Target, a DUF4279 domain-containing protein from Pseudomonadota: MAHLSKSAATLRVMGDNLVPDEINSLLGCLPSTSYVKGEVIRGKKSGRDFTMRTGMWRLEATSCEPENLDSQVAEILSQLTQDLNVWTNLKDRFDIDLFCGFYMEVTNEGVEISSATLKLLGERGIALGLDIYGPVKENTSAAKPWKRSVSE

Starting design, a 67-residue minibinder: MSDEIAFLEAFADKAERLIAAELGTPLTPEARVNPESKSLLVRNRATGEVEEYDLEELRALFDNLRR

Predicted structure:
């Protein structure tokens, strides 16, 4: 079976009423990043403000090369509560997913996710979200010249 | 290649659509990765100037568009 060259995985808990400190206490873990609905993130590079449309609590796994989603799920869940009553409470209040980035090197690759991993996700109410990136192709034939902003 | 650079390269293919959709800024479809600053460089079609978005900014855009 062909394997994807790289995978990334992030657990996300999302909702308009999310309070990051509550999620910290319930899951027993500090997040990689978190914010509340309406929080303004000031873009240092663009100079733009981004107003967040919902609350977020996210915990990132170490990326894997080659792909290994099973190990990334184990890494994330080993840091969190094993109490399924907590997970039931969370899934009734928030949208929970594992957001996965899969990176292809060629146009036909596959991945297998073990039944054990699927069970762990399912019993916790964690949806599996996939963002699959095809091979990067360089297009240089019609590219316009770049110039930096005058503000540099 | 770092995880951050791999993400930026994968994201570049759709950056124009995502940034334009969230910010209403008419950007060119061409985006380039700046590996030193770990950012995307995109051209503002209206002004001709290059705009730069770091990973934190791109994550915010992506999070707002996932709905």
């Amino acid at each position: 079976m062909a394997h994807l060259s790289k995978s990334a995985a992030t657990l996300r808990v999302m909702g308009d009423n999310l309070v990051p400190d509550e999620i910290n206490s319930l899951l027993g873990c500090l997040p990689s990043t978190s914010y509340v609905k309406g929080e303004v993130i000031r873009g240092k590079k663009s100079g733009r403000d981004f107003t967040m449309r919902t609350g977020m609590w996210r915990l990132e796994a170490t990326s894997c090369e080659p792909e290994n989603l099973d190990s990334q799920v184990a890494e994330i869940l080993s840091q969190l509560t094993q109490d399924l009553n907590v997970w039931t409470n969370l899934k009734d209040r928030f949208d929970i997913d594992l957001f996965c980035g899969f990176y292809m090197e060629v146009t036909n690759e596959g991945v297998e996710i073990s039944s054990a991993t699927l069970k762990l996700l399912g019993e916790r109410g964690i949806a599996l979200g996939l963002d699959i990136y095809g091979p990067v192709k360089e297009n240089t034939s019609a590219a316009k010249p770049w110039k930096r902003s005058v503000s540099e | 290649m770092s995880d951050e650079i791999a993400f930026l390269e994968a994201f570049a293919d759709k950056a124009e659509r995502l940034i334009a959709a969230e910010l209403g800024t008419p950007l060119t479809p061409e985006a380039r990765v700046n590996p030193e600053s770990k950012s995307l460089l995109v051209r503002n079609r209206a002004t001709g100037e290059v705009e730069e978005y770091d990973l934190e900014e791109l994550r915010a855009l992506f999070d707002n568009l996932r709905r």

The site comprised a set of target strands, rich in basic and aromatic residues, together with the loop at K44–S46 and another near the target's C-terminus. The binder faced it with two helices and a three-stranded sheet. Each variant was made from the baseline, the best design up to that point, and compared with it. All structures and binding effects were computed rather than measured, and may be mistaken.

## Variant 1: E9D, E56Q

E9D with E56Q was flagged as probably indistinguishable from the baseline in predicted binding. In helix 1, binder E9 had only grazed target V136, whereas the shorter aspartate packed against it and hydrogen-bonded to target S141. In helix 2, binder Q56 lost the glutamate's contact with target I41. The changes may have cancelled or simply mattered little. Neither was kept.

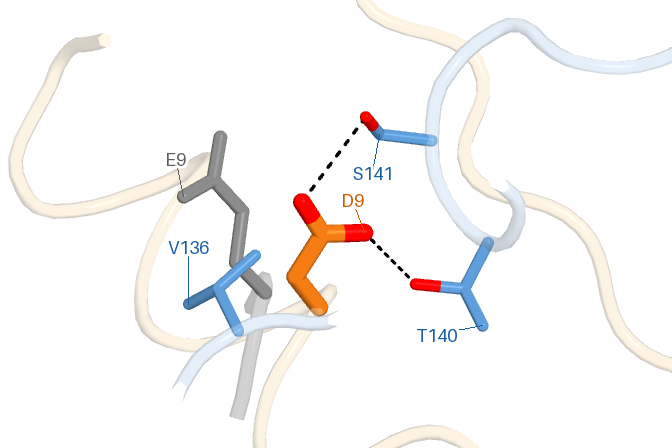
E9D near target V136, T140 and S141, with the old side chain in gray, the new one in orange and target residues in blue. In every panel, a dashed line is a polar contact in that particular model; the description keeps to bonds found in a majority of the models.

## Variant 2: A6L, A31T, R32Q, F62Q

Applied to this binder, A6L, A31T, R32Q and F62Q were together predicted to benefit binding. Binder L6, in helix 1, reached target Y103. In strand 1, binder T31 remained peripheral, while Q32 kept the arginine's packing on target W146, added P145 and hydrogen-bonded to the backbone of target K144 and W146. Binder Q62, in helix 2, still lay against target F99 and gained a hydrogen bond to target D131, which phenylalanine's side chain cannot form. No single substitution could be credited, and all four entered the baseline.

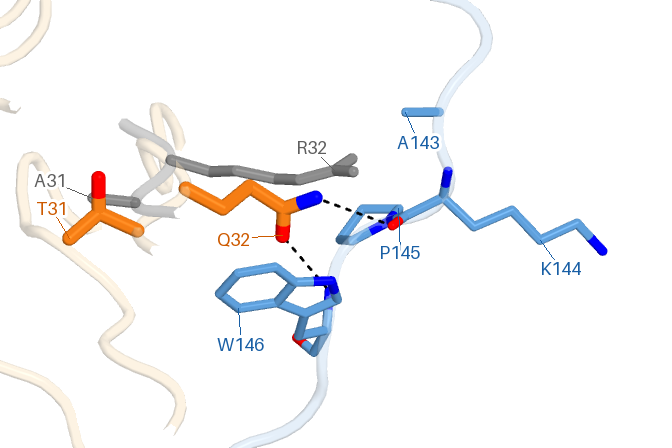
R32Q and A31T beside target A143, K144, P145 and W146.

## Variant 3: N64Q

Modelling suggested that N64Q may render the binder far less potent than the baseline. Binder N64, in helix 2, had hydrogen-bonded to the backbone of target T51 and R53 and packed against M52 and R53. Glutamine retained contact only with target R53. Its extra methylene probably made the amide harder to seat against the target backbone. Asparagine was retained.

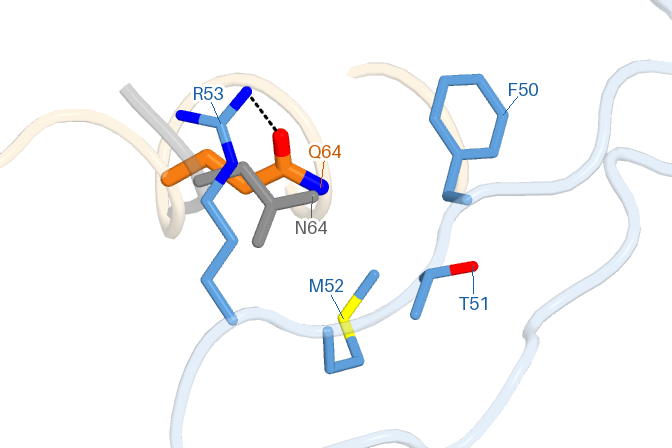
N64Q beside target F50, T51, M52 and R53.

## Variant 4: E30D, Y53G

For predicted binding, E30D with Y53G was very harmful. Binder E30, in strand 1, had rested against target W146. Binder Y53, in strand 3, had packed against target S46, R48 and F50 and hydrogen-bonded to R48. The variant could not be placed reliably on the target, so its contacts were unknown. Removing the ring and putting flexible glycine in a strand was the likelier cause, though it was not isolated. The pair was discarded.

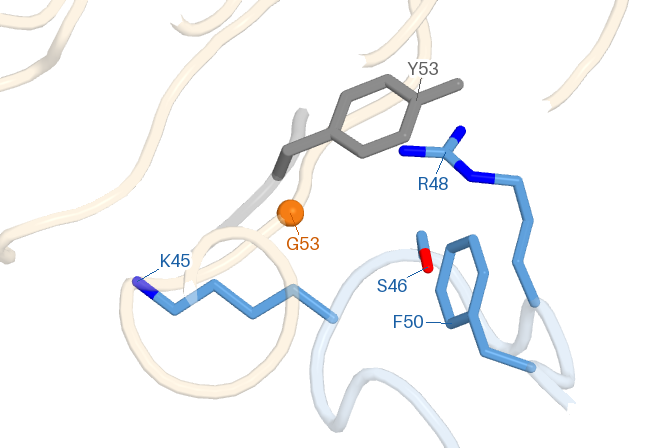
Y53G with target K45, S46, R48 and F50.

## Variant 5: D54W, D63V

D54W with D63V was predicted to bind more loosely than the baseline. Binder W54, in the loop before helix 2, added target S46 to the existing K45 contact, but binder E52 lost its backbone pairing with that serine. Within helix 2, binder D63 had formed salt bridges with target R12 and R58 and a hydrogen bond with Y35. Valine offered only nonpolar contact with target M14, M52 and M56. Either disruption could have contributed, and neither substitution was kept.

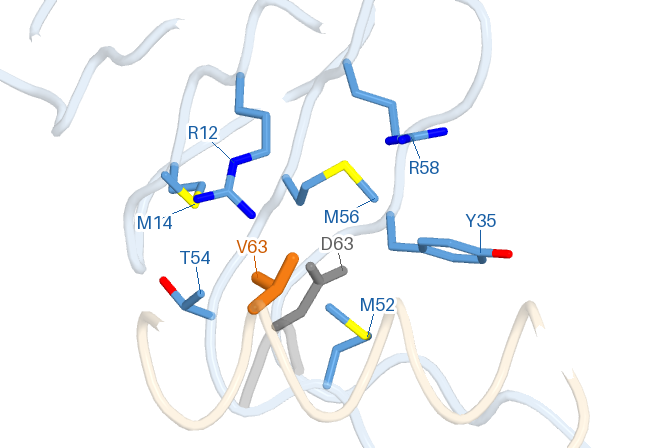
D63V among target R12, M14, Y35, M52, M56 and R58.

## Variant 6: L23D

In this binder, L23D was computed to be detrimental to binding. At this helix 1 position, both residues made only marginal contact with target R48, so direct contacts did not explain the result. Binder Y53, D54 and E57 each lost an interaction with target K45 or S46, suggesting that the leucine helped position that part of the binder. It was retained.

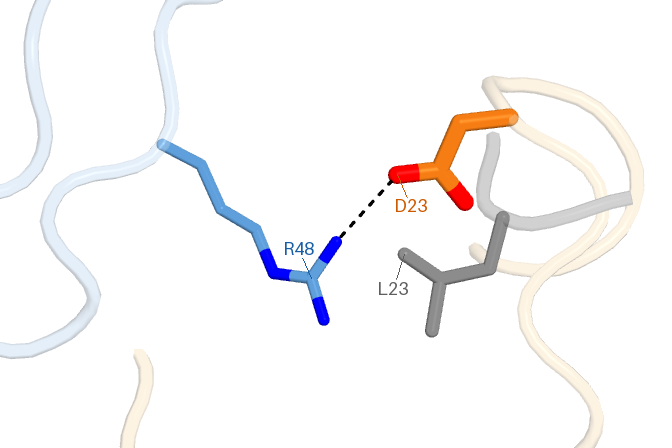
L23D near target R48, with the old binder laid onto the new pose.

## Variant 7: Q32R

The reversion Q32R was expected to leave the binder about as potent as the baseline. Binder R32 still packed against target W146 but lost the glutamine's hydrogen bonds to the target backbone, and binder V50 lost its backbone pairing with target S149. These bonds appeared dispensable, so R32Q alone was unlikely to explain the gain in variant 2. Glutamine stayed.

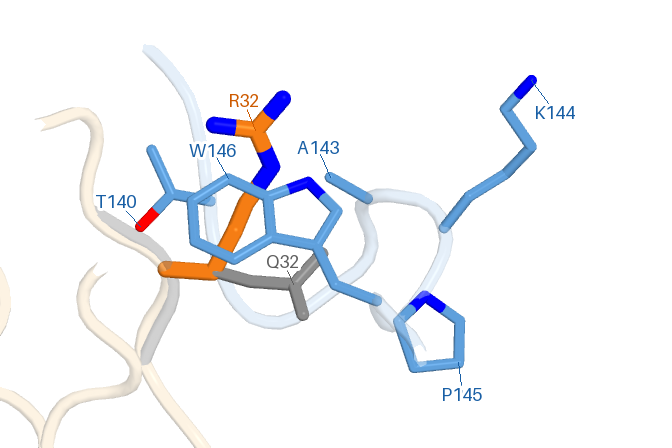
Q32R beside target A143, K144, P145 and W146.

## Variant 8: E52A, R67W

For modelled binding, E52A with R67W was inconsequential. In strand 3, binder A52 gave up the salt bridge to target R148 and packing on K45, but preserved the backbone pairing with target S46, which needs no particular side chain. At the binder's C-terminus, R67 had made a backbone hydrogen bond to target R53, whereas tryptophan found no stable partner. The baseline was unchanged.

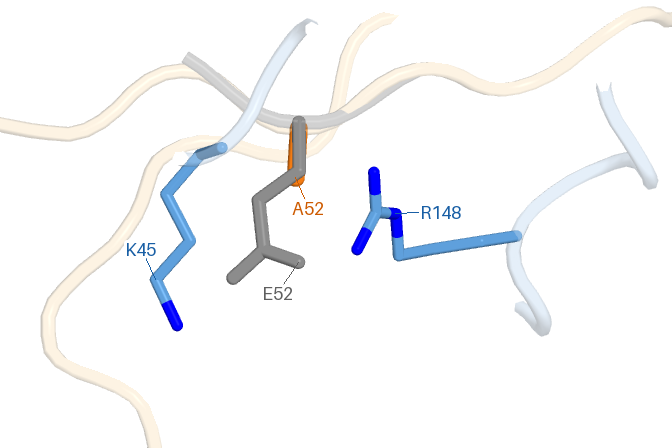
E52A near target K45 and R148.

## Variant 9: L6S

L6S was predicted to be essentially indistinguishable from the baseline. The small, polar serine lost the leucine's packing against target Y103, and nearby binder D3 lost a hydrogen bond to target S63. This end of helix 1 therefore seemed to contribute little, which also argued against A6L as the sole source of the earlier gain. Leucine stayed.

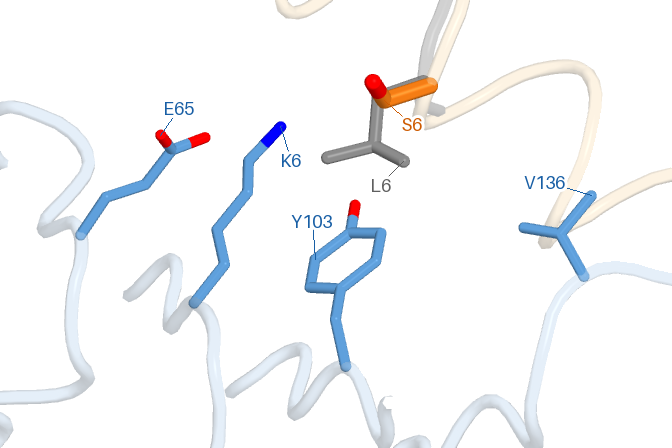
L6S near target K6, E65, Y103 and V136.

## Variant 10: L65Y

Applied to this binder, L65Y was predicted to be beneficial. Binder L65, at the end of helix 2, had made no lasting target contact. Tyrosine packed against target R53 and hydrogen-bonded to it. An aromatic ring with a hydroxyl suits arginine's flat, charged head, and this apparently outweighed the loss of the salt bridge between binder K14 and target D131. L65Y joined the baseline.

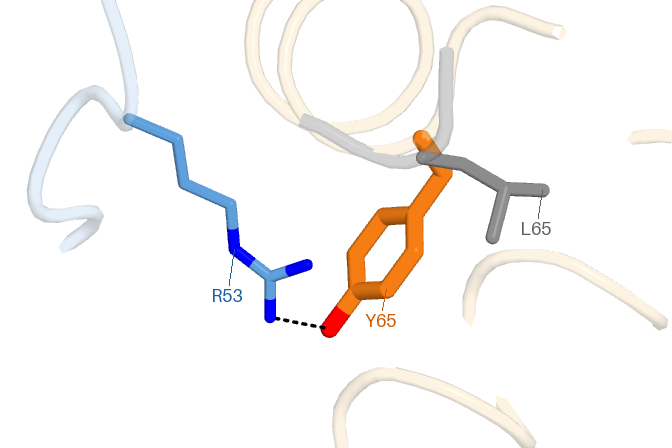
L65Y beside target R53.

## Variant 11: Y65Q, R66I

Y65Q with R66I may, by prediction, render the binder less potent than the baseline. Binder Q65 lost the tyrosine's hold on target R53. In the C-terminal tail, binder R66 had packed against target M14 and formed a salt bridge with D95, despite lying near the like-charged target R12. Isoleucine merely brushed R12. Loss of the tyrosine was a plausible cause given variant 10, but was not isolated here. Neither substitution was kept.

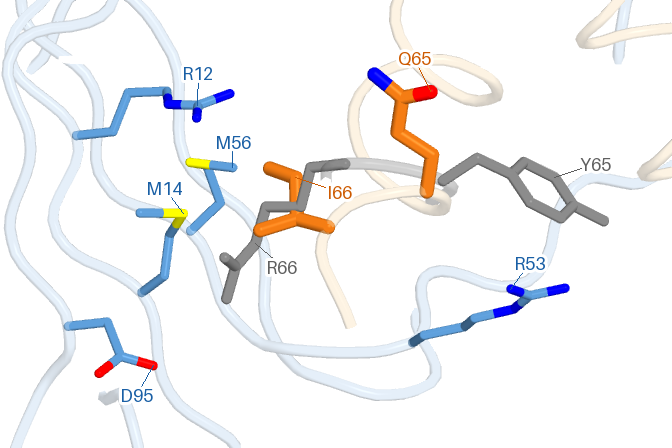
R66I and Y65Q near target R12, M14, R53 and D95.

## Variant 12: R43A, E57L

For predicted binding, R43A with E57L was severely harmful. Binder A43, in strand 2, still touched target W146, as arginine had. Binder E57, in helix 2, had hydrogen-bonded to target S46 and to the backbone of K45 and S46. Leucine packed against target I41, G43, R48, D49 and F50, but its side chain could not accept hydrogen bonds. Loss of that polar anchor was the more evident explanation, although R43A may have contributed. Both were dropped.

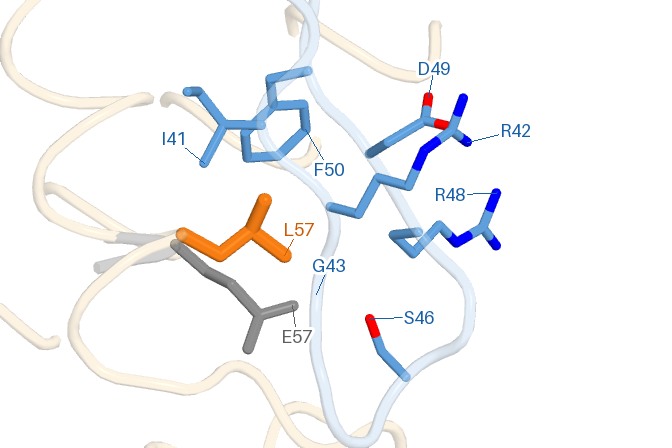
E57L among target I41, G43, S46, R48, D49 and F50.

## Variant 13: E9L

E9L was computed to bind about as tightly as the baseline. Leucine packed against target V136 just as glutamate had, and binder M1 gained a contact with target E138. Together with variant 1, this suggested that binder position 9 was indifferent to charge and modest changes in size. Glutamate stayed.

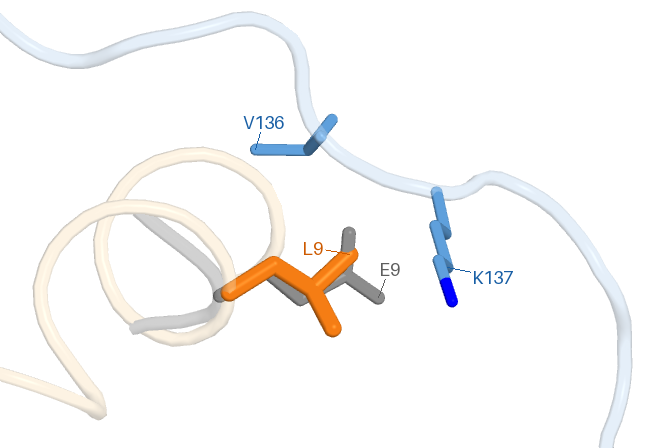
E9L beside target V136 and K137.

## Variant 14: A60I, R66G

In this binder, A60I with R66G was predicted to benefit binding. In helix 2, binder I60 kept the alanine's contacts with target F50 and M52 and extended to I41, plausibly filling a hydrophobic patch more completely. Binder G66 gave up contacts with target M14 and D95 but removed a positive charge near target R12. Elsewhere, binder F7 gained packing against target Y103 and Y133, while binder Y65 lost its hydrogen bond to target R53. The two effects could not be separated, and both substitutions entered the baseline.

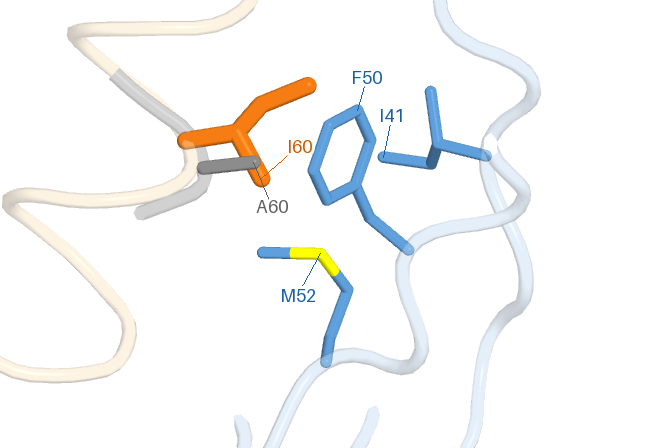
A60I beside target I41, F50 and M52.

## Variant 15: L23K, E49D, E57L, D63N

L23K, E49D, E57L and D63N were together expected to make the binder far less potent than the baseline. Binder K23 placed a positive charge near target R48, while binder D49, in strand 3, only skimmed target S149. Binder L57 again lost the hydrogen bonds to the target's K45–S46 loop, keeping only F50 packing. Binder N63 hydrogen-bonded to target R12 and Y35 but could not form salt bridges. The result echoed variant 12 without isolating E57L, and the set was discarded.

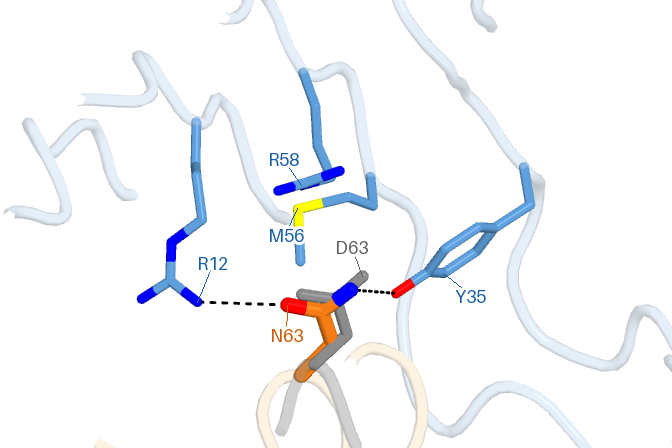
D63N among target R12, Y35, M56 and R58.

## Variant 16: S39T, N64Q

For modelled binding, S39T with N64Q was harmful. Binder T39, in strand 2, packed against target K45, which serine had scarcely reached. This time binder Q64 kept the hydrogen bonds to the backbone of target T51 and R53, although its own backbone bond to R53 was lost. Glutamine could thus reach the site, perhaps at some cost in fit, consistent with a milder penalty than in variant 3. Neither substitution was kept.

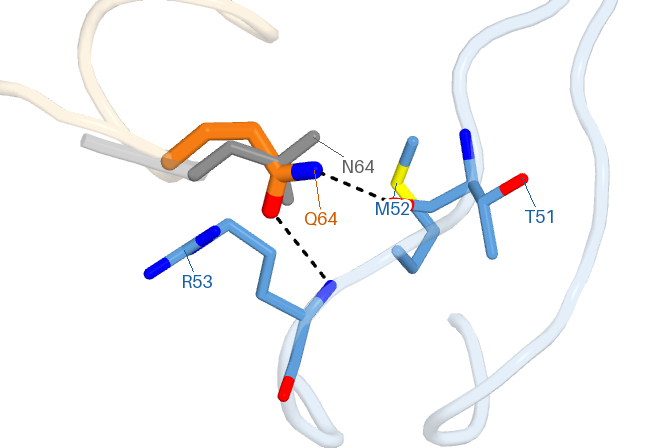
N64Q beside target T51, M52 and R53.

## Variant 17: R59Q, D63S

R59Q with D63S was probably indistinguishable from the baseline in predicted binding. In helix 2, binder Q59 still packed against target R58, without the arginine's like charge. Binder S63 lost the salt bridges to target R12 and R58 but kept the hydrogen bond to Y35 and packing on M56. Relief of repulsion may have offset the loss, or the salt bridges may have mattered less than they appeared to. The baseline was unchanged.

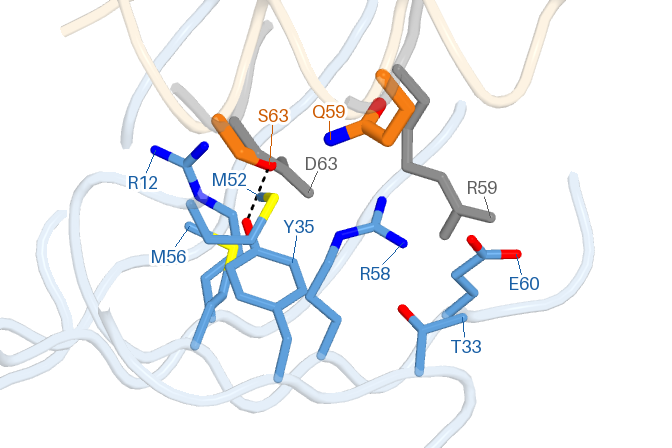
D63S and R59Q near target R12, Y35, M56, R58 and E60.

## Variant 18: E51R, Y53L, D54E, R67K

Applied to this binder, E51R, Y53L, D54E and R67K were together predicted to be strongly detrimental. In strand 3, binder R51 replaced a salt bridge to target R48 with a like-charge approach. Binder L53 lost the tyrosine's contacts with target R48 and F50 and barely reached S46. Binder E54 still packed against target K45, and binder K67 made no consistent contact, whereas arginine had lain near target R12. The changes around target R48 were the likeliest cause, and none of the four was kept.

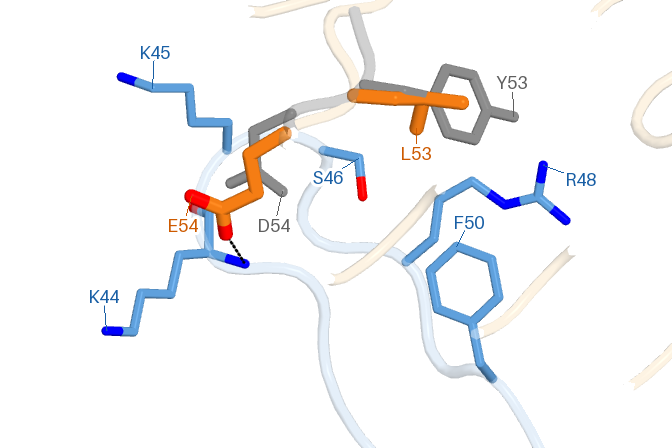
Y53L and D54E near target K45, S46, R48 and F50.

## Final design and preferences of the target

The best design was variant 14, carrying A6L, A31T, R32Q, A60I, L65Y, F62Q and R66G. It was predicted to bind far better than the starting design, with a confidently modelled interface.

Final sequence: MSDEILFLEAFADKAERLIAAELGTPLTPETQVNPESKSLLVRNRATGEVEEYDLEELRILQDNYGR

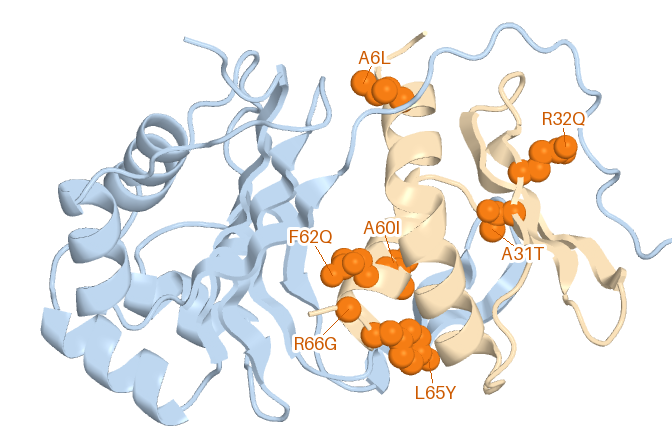
The whole final complex, with the target in pale blue, the binder in pale orange and side chains that differ from the start as orange spheres.

The predictions favored an interface carried by binder helix 2 and strand 3. Single substitutions supported asparagine at binder position 64 against the backbone of target T51 and R53, tyrosine at 65 against target R53, and leucine at 23, probably in a supporting role. Combined substitutions pointed, less certainly, to glutamate at binder position 57 to hydrogen-bond with the target's K45–S46 loop, tyrosine at 53 against target R48 and F50, and an acid at 51 opposite target R48. They also favored isoleucine at binder position 60 on the target's I41, F50 and M52 patch, paired with glycine at 66. Binder position 63 suited aspartate, or serine alongside Q59, each hydrogen-bonding to target Y35.

Binder positions 6, 9 and 32 tolerated the changes tried, as did 52 with its backbone pairing intact. The predictions disfavored lengthening binder N64 or making position 23 acidic. They also disfavored combinations that placed positive charge near target R48, removed the ring of binder Y53, or put nonpolar side chains at binder positions 57 or 63.